The binder covers a broad surface on its target, an ESAT-6 protein secretion system EspG family protein from Thermomonospora. On one side, strands and a helix offer backbone hydrogen bonds and aromatic side chains. On the other, a sheet carries a hydrophobic patch bordered by acidic residues.

Target sequence: MAVGQVRKIAHRTLDGTLITLAGPLDLARPYSSVLRLSFVRRLHELTAVDRAFGDDWARSVGVQRLTEEFRLQGGRLRVGESRIRDESLRDFPEHRHKTITERVLAAVWEGRRHSVCAHLYHAEPADAIRLFDALRITEHPEGIALAPRRGRGAAVAETATIAKDVPGLGLLEVAPLNRETSRRLPRWNGTRLATGELFRDTHDDGGTYFVMATPSAVVTVLPDEAEVRAAPTRLNGLTVRATG

The starting design is a 72-residue minibinder: MRPVSFTQEVRGVPFLIAFRASEFDVERAIEQAMAVIKRRLGLPEDTRPEEVLSEEELKRLRRYARWARRRR

Folding the sequences together gives this model.
């Protein structure tokens, strides 16, 4: 039971699961969802974001402009490319003649409210078209769902997730609880909260993170250092549900 | 290793910052994020991160960049 203002929001994972968050926390910040996909024997990562962030995502992989566009499944597939030089040896004068140039293609499918972003190395726009055409794209108010089309060589490689920053808590990541994701839970017993079972752990560089198993979801939280002590109390007020 | 994407407000403008599971070290990931911010805000290329982000915000970005490199 919430004291004060309870907020509620829903997000759709890229593989179609509806994630509902509810609690006395600021849940309004934008989400992302990541899906790992095998396509034509290569692994791709696709990222859903609010529509307005597609260009930011492209810039994050070194592509400054999306210069071409194609109509696809009721939206626009926008594509651009850049060449990235690997200058890791530039600090050693004897080796600075060894320059590796990689061509990066950013592809952003833009729907009504969301964008789905991917990047491909050593690829042409037609490759991006084939990748997105291998997926049935369905846009919901809460996000985009992708489903591999039969016979196109695409398969979901792992369960998709939702991620968002939550002020007062930290980076929140959510996956539905299933056979695959349950294997990510610690093997020891956690602490019982009203909202789930809580585990505290340390990742490789010494930072504290939390995992909470709810009846339907696995929640991971990476808090700021100052918020570590309060995170259990705040998670105790956060209901997380995954439905199908 | 898993990518990390989130929004960060800078001078009232929201930015998507994405850290991918890659071989980039943390400081190069921060420089890539700053390049996006500088370009959209029209800031000089020699603008330092601390001129735009607080110490707490920079510490958070580094934590998130390291989180993207996690083995689990």
């Amino acid at each position: 039971m919430a004291v004060g203002q309870v907020r509620k929001i829903a997000h759709r994972t890229l593989d179609g699961t509806l994630i509902t968050l509810a609690g006395p926390l600021d849940l309004a910040r934008p989400y992302s969802s990541v899906l790992r996909l095998s396509f034509v024997r290569r692994l791709h990562e696709l990222t859903a974001v609010d529509r307005a962030f597609g260009d930011d995502w492209a810039r994050s992989v070194g592509v400054q402009r999306l210069t071409e566009e194609f109509r696809l499944q009721g939206g626009r597939l926008r594509v651009g490319e850049s060449r990235i030089r690997d200058e890791s040896l530039r600090d050693f004068p004897e080796h600075r003649h060894k320059t590796i140039t990689e061509r990066v293609l950013a592809a952003v499918w833009e729907g009504r409210r969301h964008s789905v972003c991917a990047h491909l190395y050593h690829a042409e726009p037609a490759d991006a078209i084939r990748l997105f055409d291998a997926l049935r794209i369905t846009e919901h108010p809460e996000g985009i769902a992708l489903a591999p089309r039969r016979g196109r060589g695409a398969a979901v490689a792992e369960t998709a997730t939702i991620a968002k920053d939550v002020p007062g808590l930290g980076l929140l990541e959510v996956a539905p609880l299933n056979r695959e994701t349950s294997r990510r839970l610690p093997r020891w017993n956690g602490t019982r909260l009203a909202t789930g079972e809580l585990f505290r752990d340390t990742h490789d560089d010494g930072g504290t993170y939390f995992v909470m198993a709810t009846p339907s979801a696995v929640v991971t939280v990476l808090p700021d250092e100052a918020e570590v002590r309060a995170a259990p109390t705040r998670l105790n007020g956060l209901t997380v549900r995954a439905t199908g | 290793m898993r990518p990390v994407s989130f929004t960060q407000e800078v001078r009232g403008v929201p930015f998507l910052i994405a850290f991918r599971a890659s071989e980039f070290d943390v400081e190069r990931a921060i420089e890539q994020a700053m390049a996006v911010i500088k370009r959209r805000l029209g800031l000089p290329e020699d603008t330092r991160p601390e001129e735009v982000l607080s110490e707490e915000e920079l510490k958070r970005l580094r934590r998130y960049a390291r989180w993207a490199r996690r083995r689990r």

Its strands and first helix mostly meet the first region, and its second helix lies across the patch. Every structure and binding effect here comes from computer prediction, with nothing measured. Each variant is made from, and compared with, the best design so far, called the reference. All mutations are in the binder.

## Variant 1: p.Arg2Glu + p.Leu16Val + p.Trp67Glu

Arg2 sits near the target's Arg184, and Leu16, on the second strand, touches target Val49, Phe53 and Trp57. Trp67, on the second helix, hydrogen-bonds to target Glu173 and lies against His203, Tyr209, Thr220 and Leu222.

The variant ranks far lower, and its pose shifts. Glu2 meets target Glu45, Val16 loses target Trp57, and Glu67 keeps only target Leu222. Shrinking two hydrophobic side chains is probably costly, though the three effects cannot be separated here.

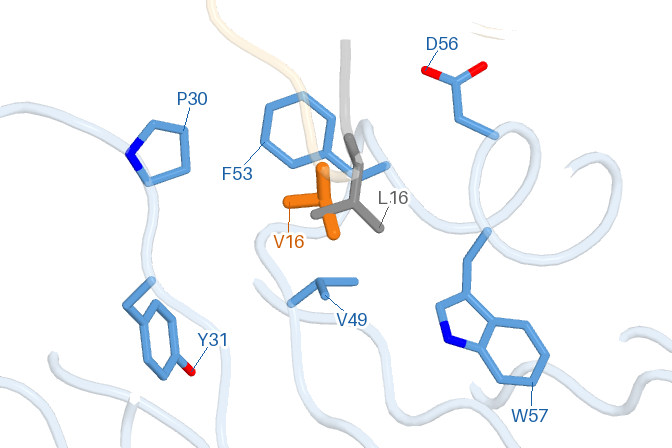
p.Leu16Val, with the old side chain in gray, the new one in orange, and target residues including Val49, Phe53 and Trp57 in blue. In every panel, a dashed line is a polar contact in that particular model; the text counts only contacts that most of the models share.

## Variant 2: p.Lys59Glu

Lys59, on the second helix, forms a salt bridge with target Glu225. Reversing its charge leaves the ranking about the same. Glu59 finds no lasting partner, which suggests that the bridge adds little, as is common for ion pairs exposed to water.

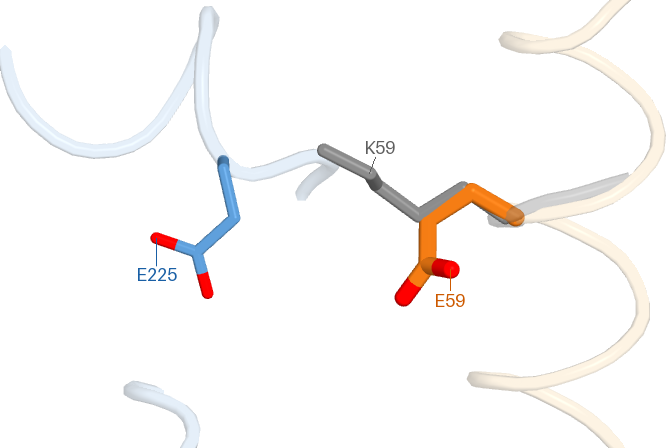
p.Lys59Glu beside target Glu225.

## Variant 3: p.Arg63Met

One turn along, Arg63 hydrogen-bonds to the backbone of target Pro223 and rests against Asp224. Predicted binding is essentially unchanged. Met63 leans on target Leu222, so hydrophobic contact may make up for the lost polar one.

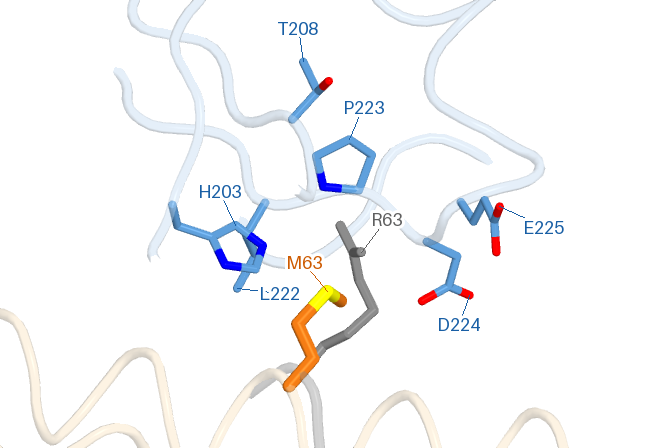
p.Arg63Met with target Leu222, Pro223 and Asp224.

## Variant 4: p.Arg71Met

Arg71, in the binder's tail, has no consistent contact with the target. With methionine there, the design ranks lower. Met71 has no partner either, so the contacts do not explain the drop.

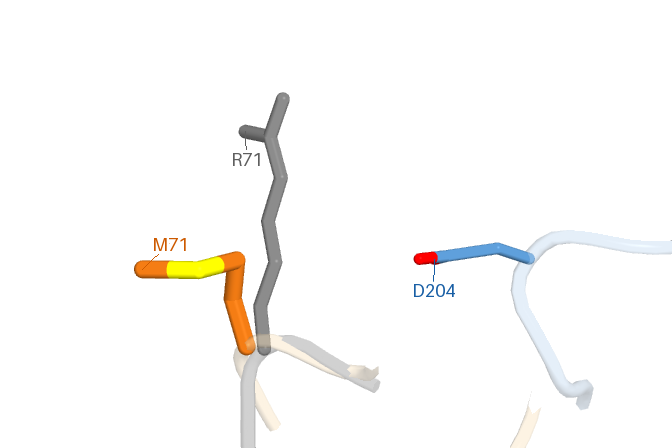
p.Arg71Met near target Asp204.

## Variant 5: p.Arg2Phe + p.Arg20Val + p.Arg70Ile

Three loop arginines change. Arg2 lies near target Arg184, Arg20 hydrogen-bonds to target Ser60 and touches Val61, and Arg70 pairs with target Glu173.

Predicted binding is much weaker. Phe2 only grazes target Arg36, Val20 keeps target Val61 but loses Ser60, and Ile70 moves onto target His203. Giving up polar interactions for modest packing may be the trouble, but no single mutation can be blamed.

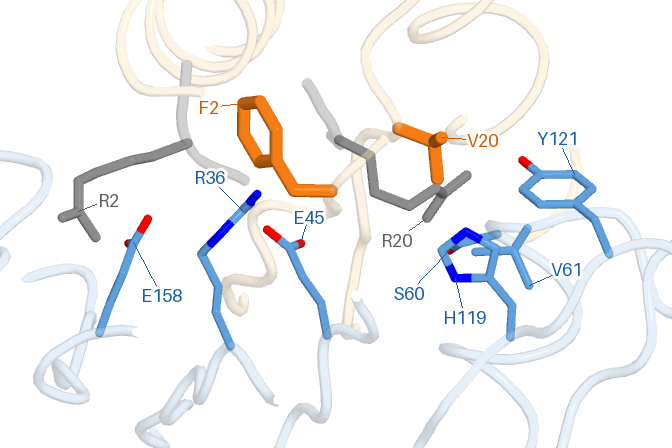
p.Arg20Val + p.Arg2Phe with target residues including Arg36, Ser60 and Val61.

## Variant 6: p.Pro3Phe + p.Ser5Val + p.Trp67Phe

Near the binder's N-terminus, Pro3 touches target Val34 and Glu45, and Ser5 makes a backbone hydrogen bond to target Ser32. Trp67 covers the hydrophobic patch.

This combination ranks worse. Phe3 reaches target Trp57, Val61 and His119, but Val5 loses the backbone bond, and Phe67 holds only target His203 and Leu222. Phenylalanine is smaller than tryptophan and has no ring NH to offer target Glu173, which may contribute.

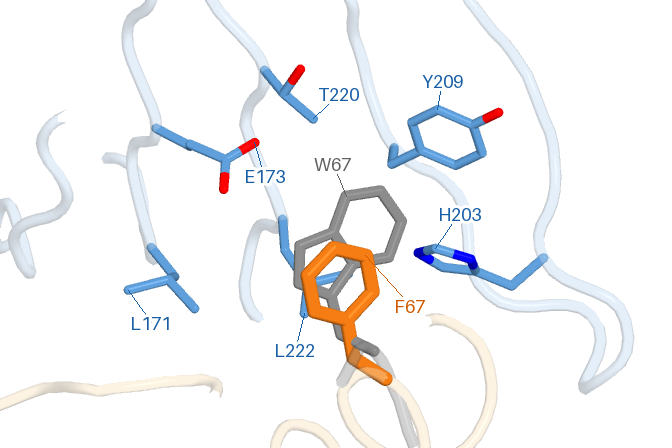
p.Trp67Phe among target Glu173, His203, Tyr209 and Leu222.

## Variant 7: p.Leu16Met

Leu16 nestles against target Val49, Phe53 and Trp57, with a backbone hydrogen bond to Asp56. The variant ranks level with the reference and is not kept. Met16 preserves that bond and touches target Val49, Phe53 and Asp56, so a flexible hydrophobic residue of similar size seems adequate.

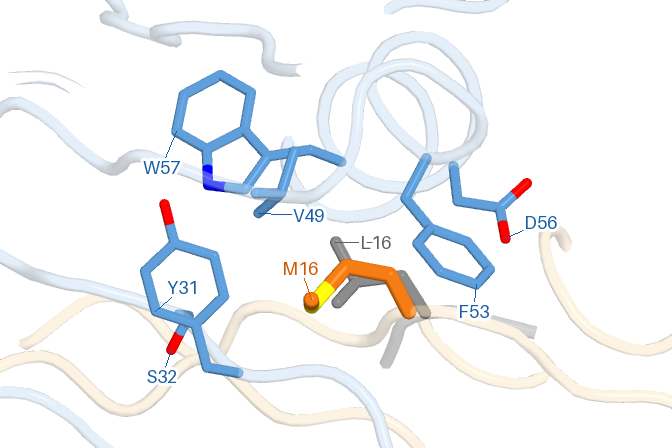
p.Leu16Met with target Val49, Phe53, Asp56 and Trp57.

## Variant 8: p.Arg60Ile

Arg60, on the second helix, forms a salt bridge with target Asp224, close to target Arg29. Isoleucine here ranks far worse. The binder can no longer be placed reliably, so there are no new contacts to interpret. A positive charge beside the acidic border may help position this helix.

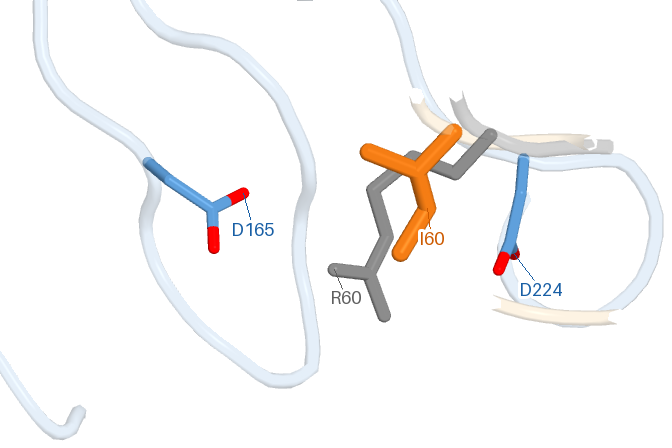
p.Arg60Ile with target Asp165 and Asp224.

## Variant 9: p.Gln32Glu + p.Arg39Phe + p.Arg63Val

On the first helix, Gln32 brushes target Ser60, while Arg39 hydrogen-bonds to target Gln64 near the positively charged Arg59. Arg63 contacts target Pro223 and Asp224.

The result ranks much lower. Glu32 has no stable contact, Phe39 lies against target Arg59, and Val63 meets target Leu222. Lost hydrogen bonds and valine's poor fit in helices could both matter.

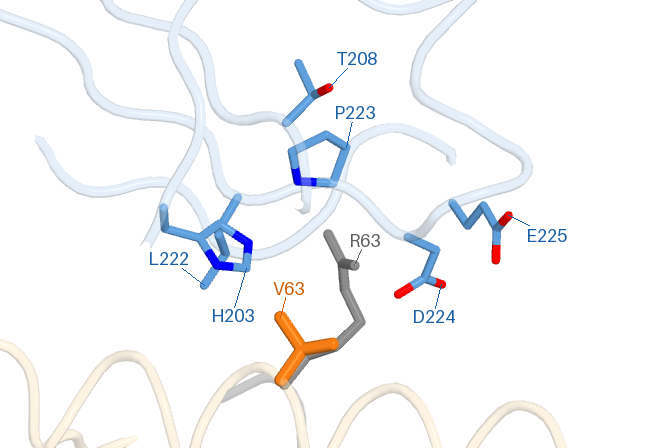
p.Arg63Val beside target Leu222, Pro223 and Asp224.

## Variant 10: p.Arg60Lys + p.Arg70Leu + p.Arg71His

Arg60 and Arg70 pair with target Asp224 and Glu173 respectively, while Arg71 has no regular partner. Replacing all three makes predicted binding weaker.

Lys60 forms a salt bridge with target Asp165, Leu70 rests on target Asp205, and His71 skims target His203. Target Glu173 loses its bonds to binder positions 67 and 70, a plausible part of the cost.

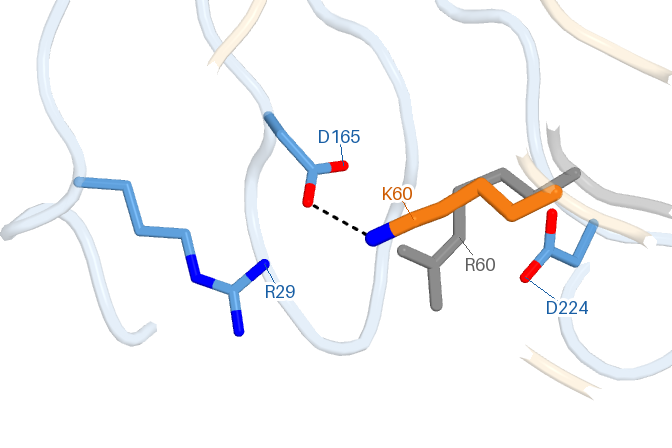
p.Arg60Lys with target Arg29, Asp165 and Asp224.

## Variant 11: p.Phe15Leu

Phe15, on the second strand, makes only glancing contact with target Phe53 and Asp56. The leucine variant ranks higher and replaces the starting design as the reference.

Leu15 touches the same residues just as lightly, but contacts change elsewhere. Binder Ala18 gains a backbone hydrogen bond to target Ser60, binder Arg20 switches from that serine to target Tyr121, and binder Ala35 meets target Arg59. The benefit may be indirect, with the smaller side chain letting the binder settle differently.

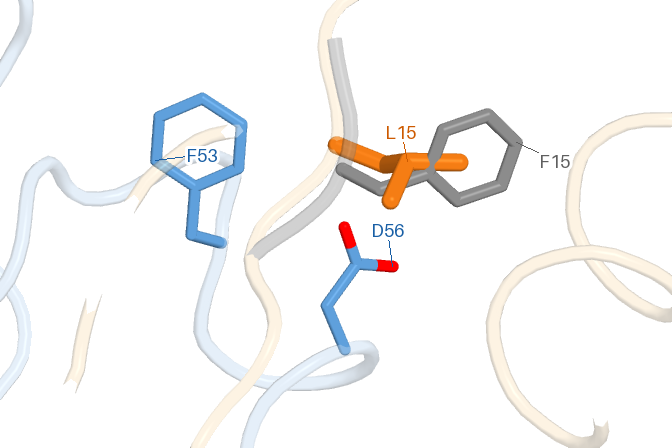
p.Phe15Leu near target Phe53 and Asp56.

## Variant 12: p.Val36Asp

In the new reference, Val36 on the first helix sits against target Asp56, Arg59 and Ser60. Predicted binding is far weaker with aspartate.

Asp36 scarcely reaches target Arg59 and Ser60, and binder Leu16 and Ala18 lose their backbone hydrogen bonds to the target. A carboxylate is probably unwelcome in this snug site so close to target Asp56.

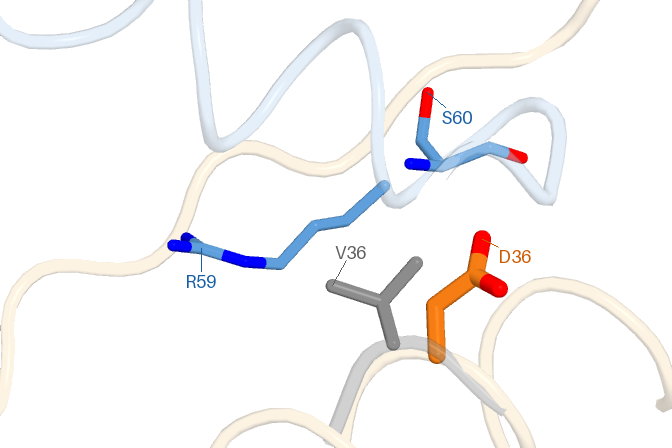
p.Val36Asp with target Arg59 and Ser60, the old binder laid onto the new pose.

## Variant 13: p.Tyr64Trp

Tyr64, on the second helix, lies on target Leu171 and Leu222 and hydrogen-bonds to Asp165 and the Leu171 backbone. The swap ranks far worse.

Trp64 keeps the packing but makes neither hydrogen bond, and binder Trp67 and Arg70 lose their bonds to target Glu173. The tyrosine hydroxyl appears to set the helix in place in a way the larger ring cannot.

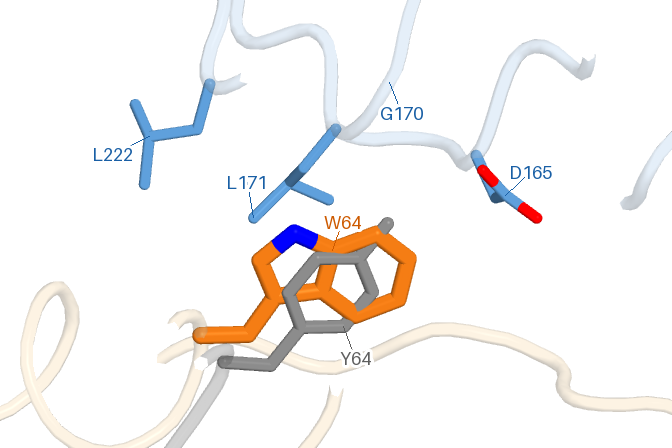
p.Tyr64Trp with target Asp165, Leu171 and Leu222.

## Variant 14: p.Val36Ile + p.Arg70Met + p.Arg72Lys

Val36 contacts target Asp56, Arg59 and Ser60, Arg70 pairs with target Glu173, and the terminal Arg72 just reaches target Tyr209. Together, the mutations rank much lower.

Ile36 retains only target Ser60, Met70 lies against target His203 and Asp204, and Lys72 has no settled contact. As with aspartate at position 36, the backbone bonds from binder Leu16 and Ala18 disappear. That hints at a site sized for valine, although the lost salt bridge may matter too.

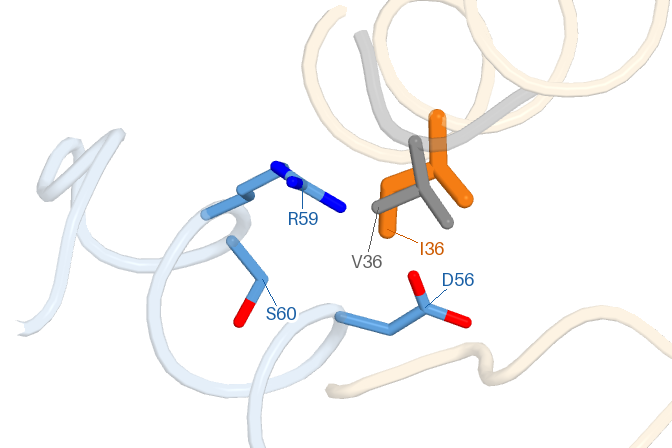
p.Val36Ile with target Asp56, Arg59 and Ser60.

## Variant 15: p.Trp67Glu

This mutation from variant 1 now appears alone, removing the ring that spans target His203, Tyr209, Thr220 and Leu222 and bonds to Glu173. The variant ranks lower.

Glu67 touches only target Leu222. New salt bridges, from binder Arg2 to target Glu173 and from binder Arg70 to target Asp205, apparently cannot replace the broad aromatic contact.

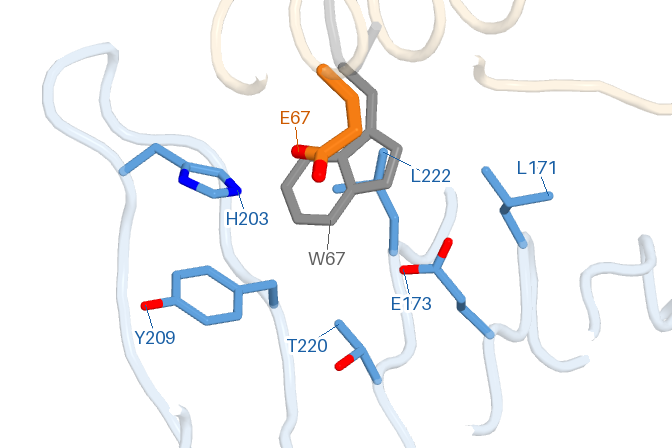
p.Trp67Glu among target Glu173, His203, Tyr209 and Leu222.

## Variant 16: p.Arg20Gln + p.Arg28Asn + p.Arg39Glu

Arg20 touches target Val61 and hydrogen-bonds to Tyr121. On the first helix, Arg28 pairs with target Glu87, and Arg39 presses against the like-charged target Arg59.

Predicted binding is stronger, and this variant becomes the reference. Gln20 stays on target Val61, while Asn28 only brushes target Glu87. Glu39 forms a salt bridge with target Arg59 and a hydrogen bond with target Gln64. Turning repulsion into attraction is an appealing explanation, but none of these mutations is tested alone.

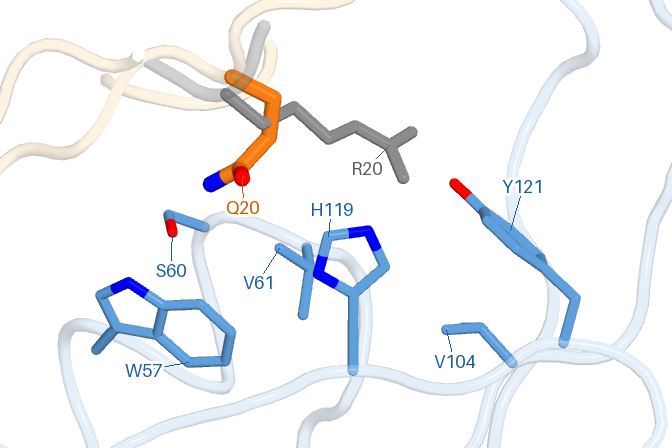
p.Arg20Gln with target Ser60, Val61 and Tyr121.

## The final design

The best design is variant 16, which carries p.Phe15Leu + p.Arg20Gln + p.Arg28Asn + p.Arg39Glu. It ranks higher than the start, and its interface is predicted with confidence.

Final sequence: MRPVSFTQEVRGVPLLIAFQASEFDVENAIEQAMAVIKERLGLPEDTRPEEVLSEEELKRLRRYARWARRRR

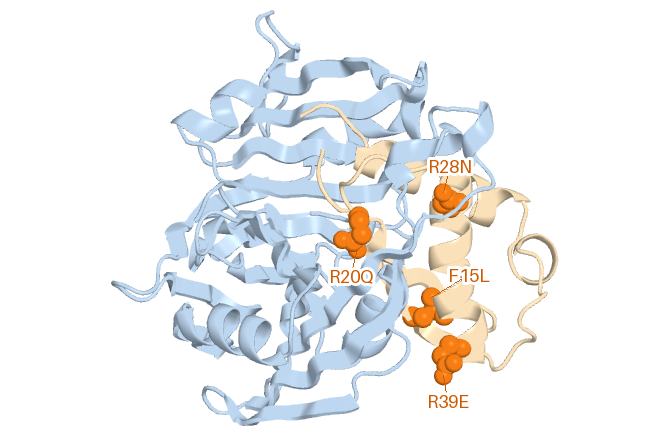
The final complex, with the target in pale blue, the binder in pale orange, and side chains that differ from the start as orange spheres.

## What this target wants

The predictions favor a second helix whose aromatic residues both pack and hydrogen-bond: Tyr64 over target Leu171 and Leu222 with a bond to Asp165, and Trp67 across the patch with a bond to target Glu173. They also favor positive side chains facing the acidic border, at binder position 60 and probably 70, although Arg70 only ever changes alongside other residues.

On the other side, they favor intact backbone hydrogen bonds, leucine or methionine at binder position 16, leucine over phenylalanine at 15, and a compact valine at 36. Gln20, Asn28 and Glu39 are preferred as a set, which places an acid opposite target Arg59.

Binder positions 59 and 63 have some slack, accepting glutamate and methionine respectively. The predictions argue against an acid at 36 or 67, isoleucine at 60, tryptophan at 64, and stripping arginines from the tail.